# Shaping a minibinder for a Paenibacillus LytTR-type domain

## The starting design and how it sits

We begin with a 66-residue minibinder built from three helices. Its target is an HTH LytTR-type domain-containing protein from Paenibacillus, and the sequence here may be one domain of that protein.

The target: MKEISVTRKINGEGLGPLEINHILFLEYDRAINRILVHTKTEIFYTVGTLVYWVEMLNNNGYNFARADRNGVINLSKVEVMDQRFYRGYFEAGMNGKFCPFAKEKFNLLVKELNCVVLT

The starting binder: NNFSRETIELFKAFESDPELKRLKKEHEEALDAGDAKRAKEVNKEVIKHKKAIRERVQAELAAAAQ

Every structure and effect we discuss comes from a model's prediction, not from measurement.

At one end of the binder, F3 in the opening loop and T7, F11 and F14 in helix 1 cover a largely hydrophobic target surface: V80, A92, M94, C115, V116 and L118. The binder's helices 2 and 3 meet the target around N60, G61 and Y62. Farther along helix 3, I47, K50 and R54 gather around the target's N114.

## Helix 1 and the hydrophobic surface

Our first mutant is F11Y, and it is predicted to bind far worse. Like the phenylalanine, the tyrosine rests against the target's V80, A92 and V116, and it adds a hydrogen bond to the A92 backbone. Perhaps that bond cannot repay the cost of taking a hydroxyl out of water and into a greasy site.

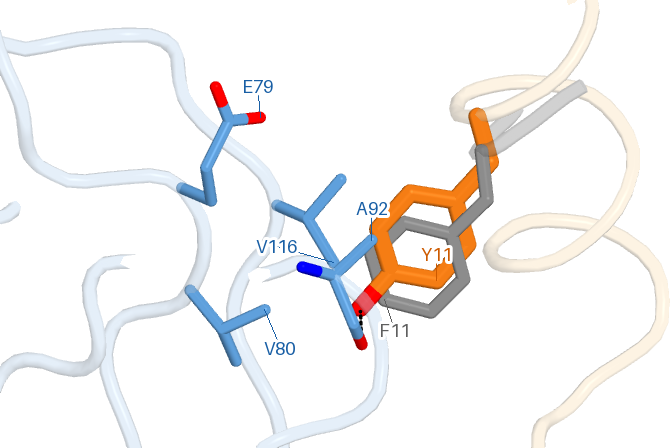
Binder substitution F11Y, with the old side chain in gray, the new one in orange and target residues E79, V80, A92 and V116 in blue. Dashes in these pictures mark polar contacts in a single prediction; the discussion ignores those that don't recur across predictions.

Next comes F11M together with K50R, and the modelled interface improves. The flexible methionine keeps only the contact with the target's V116. On helix 3, the arginine stays against the target's N114 and also hydrogen-bonds to the L113 backbone. We cannot divide the credit, and both substitutions go forward in the best design so far.

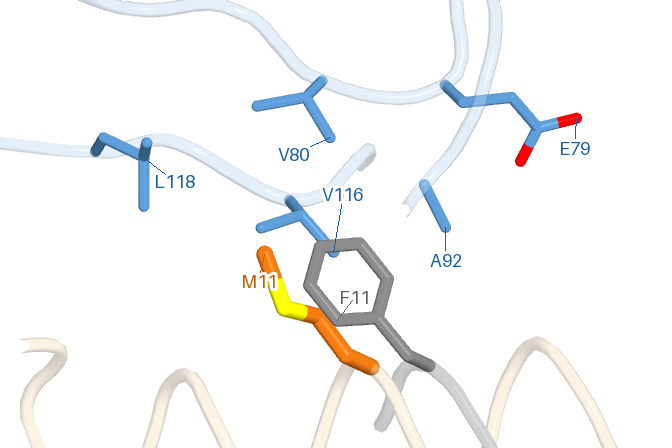
F11M beside target residues E79, V80, A92, V116 and L118.

With L10F, the design is much less likely to bind, by the model. Leucine at this helix 1 position lies against the target's V116, whereas phenylalanine only grazes it. The rigid ring may be unable to settle where the leucine does, so we keep L10.

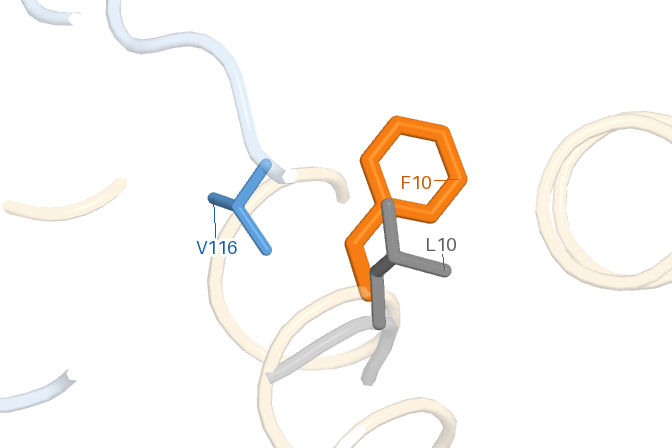
L10F beside the target's V116.

## Helices 2 and 3 along the target's loops

The pair L31E and R54L is predicted to weaken binding. On helix 2, the glutamate retains the target's Y62 but loses G61. On helix 3, a hydrogen bond from arginine to the target's C115 backbone gives way to a leucine contact with N114. The binder's L10 and A39 also lose contacts. Either substitution could be responsible, and neither stays.

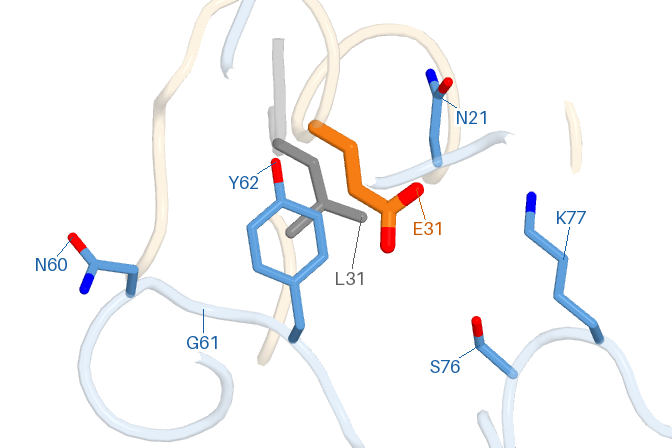
L31E with target residues N21, N60, G61, Y62, S76 and K77.

When we make I47M in helix 3, the modelled interface deteriorates. The residue's backbone still hydrogen-bonds to the target's N114, but methionine leans only on L113, where isoleucine leans on both. Elsewhere, a salt bridge from binder K24 to target E79 disappears. An unbranched chain may sit less snugly here, and we retain I47.

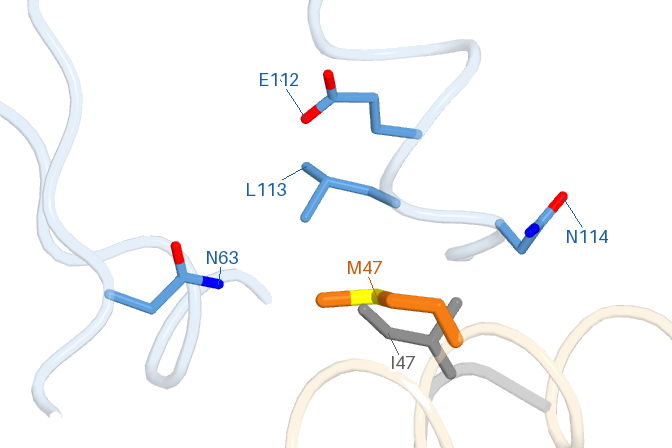
I47M among target residues N63, E112, L113 and N114.

One turn earlier in that helix, N43I is predicted to be helpful. Asparagine hardly reaches the target's N63 and S76, while isoleucine settles against N63, so a nonpolar side chain seems to fill this space better. The neighbors adjust too: binder H27 bonds to the target's G61 backbone, and binder K40 trades its hydrogen bond with N58 for contact with N59. I43 joins the best design so far.

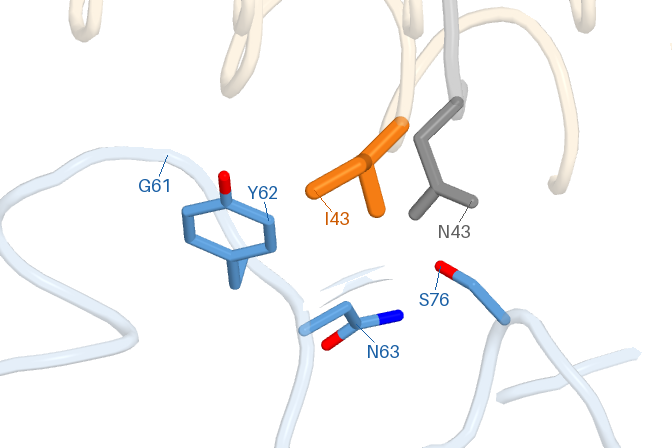
N43I with target residues G61, Y62, N63 and S76.

K40Y, another turn back, is predicted to be very harmful. Lysine lies along the target's N59, but tyrosine finds no lasting partner. A long, flexible side chain may follow this polar surface more easily than a ring can. We leave K40 in place.

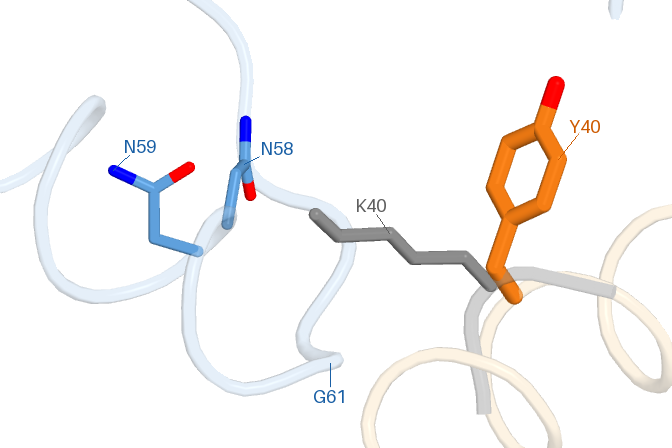
K40Y near target residues N58, N59 and G61.

## The target's C-terminal stretch and the area around Y62

Back on helix 1, T7E is predicted to strengthen binding. Threonine only brushes the target's V116 and V117. Glutamate lies against both and hydrogen-bonds to the V117 backbone, suggesting that its extra length delivers an acceptor to an exposed backbone NH. The binder's N1 also gains contact with the target's M94 and L118, and its F3 with V80. We carry E7 forward.

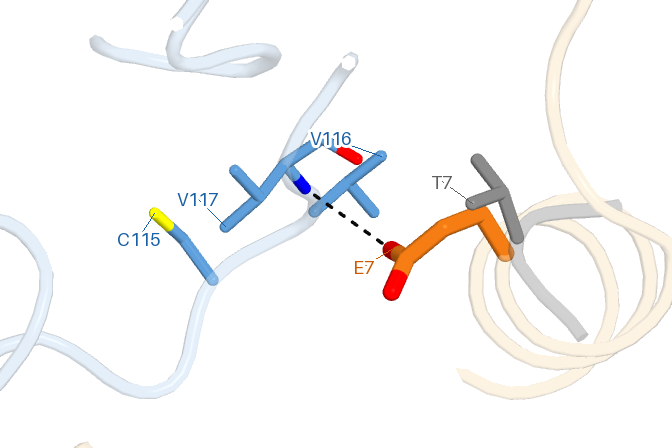
T7E alongside target residues C115, V116 and V117.

Now take L31W, which is predicted to bind far worse than the best design so far. Tryptophan reaches the target's K2 and N21 and hydrogen-bonds to Y62, but gives up leucine's contact with G61. Binder D32 switches from the target's M1 backbone to a salt bridge with K2. Despite the new contacts, the bulky ring may disturb how helix 2 sits, and leucine stays.

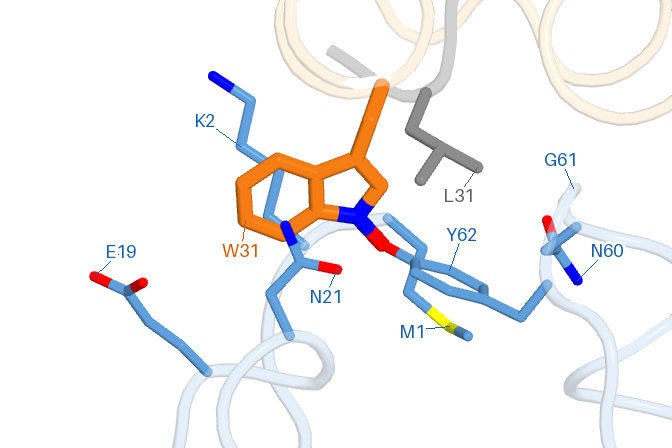
L31W with target residues M1, K2, E19, N21, N60, G61 and Y62.

On helix 3, K51Y makes the design less likely to bind, by the model. Tyrosine preserves lysine's contact with the target's N114 and adds a hydrogen bond to the K111 backbone. Meanwhile, N114 loses its hydrogen bond with the binder's I47 and gains bonds with R50 and R54. That rearrangement may be less favorable, though the contacts do not settle it. We keep K51.

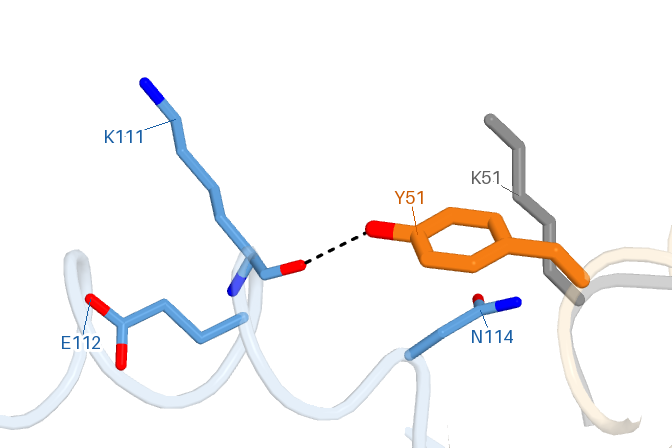
K51Y beside target residues K111, E112 and N114.

We return to helix 2 with L31F, and the modelled interface deteriorates sharply. Phenylalanine touches the target's G61 and Y62 just as leucine does, so its own contacts offer no explanation. However, binder D32 again moves from M1 to K2, and binder K40 shifts from N59 to N58. Both shifts also accompany tryptophan, hinting that a ring here nudges the binder out of position. L31 remains.

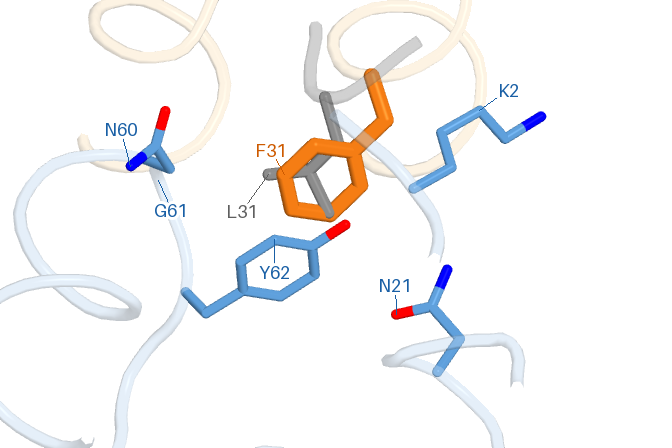
L31F with target residues K2, N21, N60, G61 and Y62.

The mutant E7I is predicted to bind worse. Isoleucine still meets the target's V116, but loses both the contact and the hydrogen bond with V117, and the binder's N1 lets go of its partners. As with threonine, a short branched side chain seems unable to do glutamate's job, so we hold on to E7.

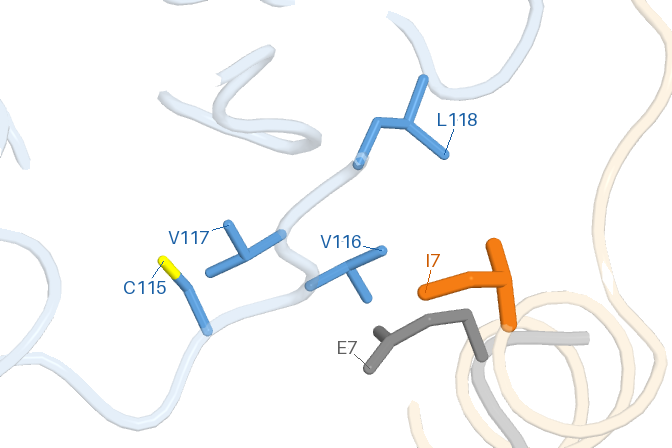
E7I alongside target residues C115, V116, V117 and L118.

I47L is predicted to be harmless, with no clear gain, so isoleucine stays. Leucine preserves the backbone hydrogen bond to the target's N114 and restores a contact with L113 that has lapsed in the best design so far. Either branched side chain appears to fit. Notice that the binder's N1 loses its contacts here too, which cautions us against blaming that loss in other mutants.

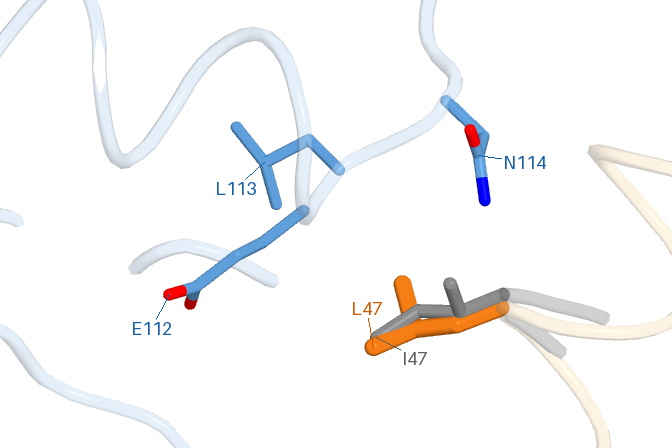
I47L beside target residues E112, L113 and N114.

## The binder's N-terminal end and the middle of helix 3

Combining L10R with M11Q is predicted to weaken binding greatly. Both original residues rest on the target's V116. The arginine instead hydrogen-bonds to the C115 backbone, the glutamine scarcely meets V116, and binder E7 loses its V116 contact and its bond to V117. Stripping the nonpolar cover from this valine is a plausible cause, although we cannot separate the substitutions. Both are dropped.

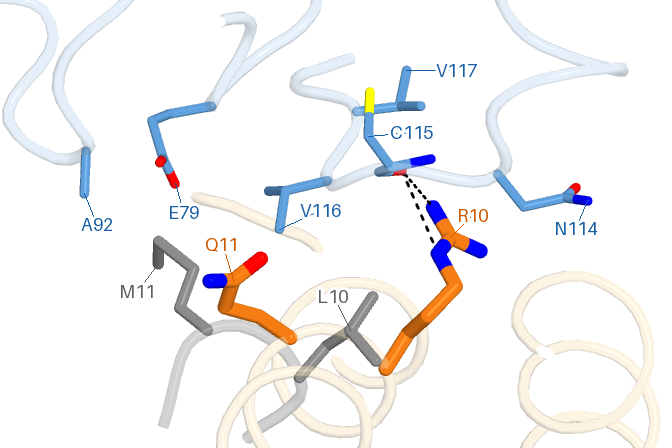
L10R and M11Q with target residues E79, A92, N114, C115, V116 and V117.

In the opening loop, F3I is predicted to be harmful. Phenylalanine spans the target's V80, M94, V116 and L118, while isoleucine reaches only L118. Being hydrophobic is apparently not enough when the patch is this broad, and we keep the ring.

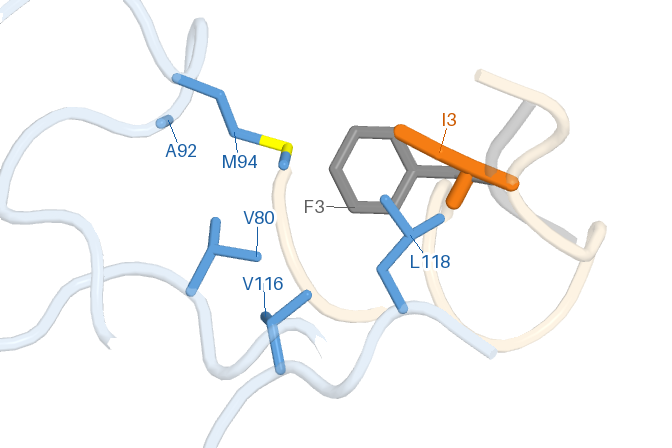
F3I with target residues V80, A92, M94, V116 and L118.

At the tip of that loop, N1Y leaves the design far less likely to bind, by the model. Tyrosine touches the target's R84 and L118, but lacks asparagine's hydrogen bond to R84 and its contact with M94. Perhaps more important, binder F3 comes away from V80 and V116, and binder E7 slides from V116 toward L118 and T119. The ring may be displacing its neighbors, and N1 stays.

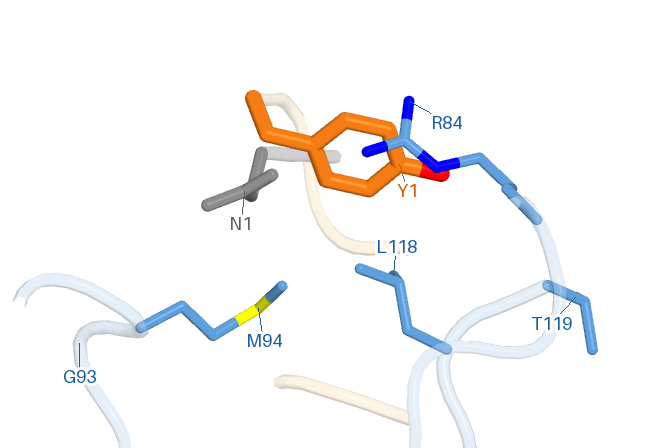
N1Y near target residues R84, G93, M94, L118 and T119.

With I43E in helix 3, the design is predicted to bind worse. Glutamate keeps the contact with the target's N63 and adds hydrogen bonds to N63 and S76, while binder H27 loses its bond to G61. Partly burying a charge may cost more than the new bonds return. Since asparagine also trails isoleucine, this position seems to prefer a nonpolar side chain, and we retain I43.

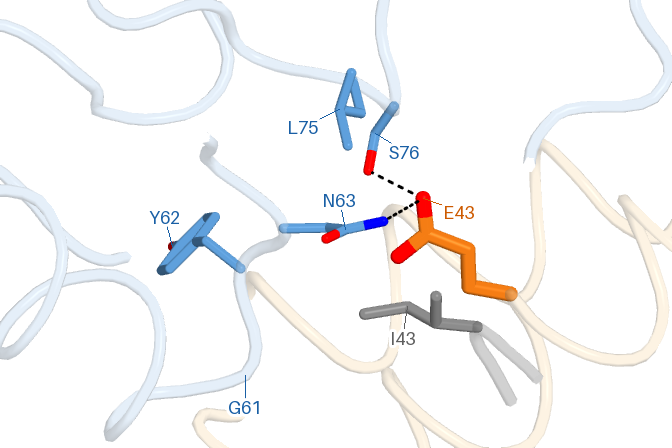
I43E with target residues G61, Y62, N63, L75 and S76.

## What this target wants from a binder

The best design overall carries T7E, F11M, N43I and K50R. It is predicted to bind far better than the starting design, and the model is confident in its interface.

Its sequence: NNFSREEIELMKAFESDPELKRLKKEHEEALDAGDAKRAKEVIKEVIKHRKAIRERVQAELAAAAQ

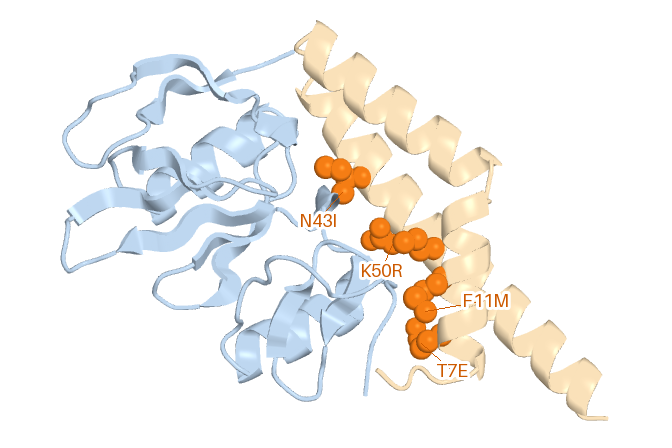
The whole final complex, with the target in pale blue, the binder in pale orange and the side chains that differ from the start as orange spheres.

So what do the predictions favor? They favor nonpolar cover around the target's V116: a broad ring at binder position 3, leucine at 10 and methionine at 11, alongside the untested F14. Around the target's G61 to N63, they favor aliphatic side chains, with leucine at binder position 31 and isoleucine at 43. Beside the target's L113 and N114, binder position 47 takes isoleucine or leucine better than methionine.

They also favor long polar side chains that reach the target's exposed backbone. The binder's E7 at V117 is the clearest case. Its R50 at L113 and R54 at C115 fit the pattern, though neither is tested alone.

The predictions argue against new aromatic rings at binder positions 1, 10, 31, 40 and 51, and against polar groups at 11 and 43. Above all, an added hydrogen bond is no guarantee: several mutants gain one and are still predicted to bind worse.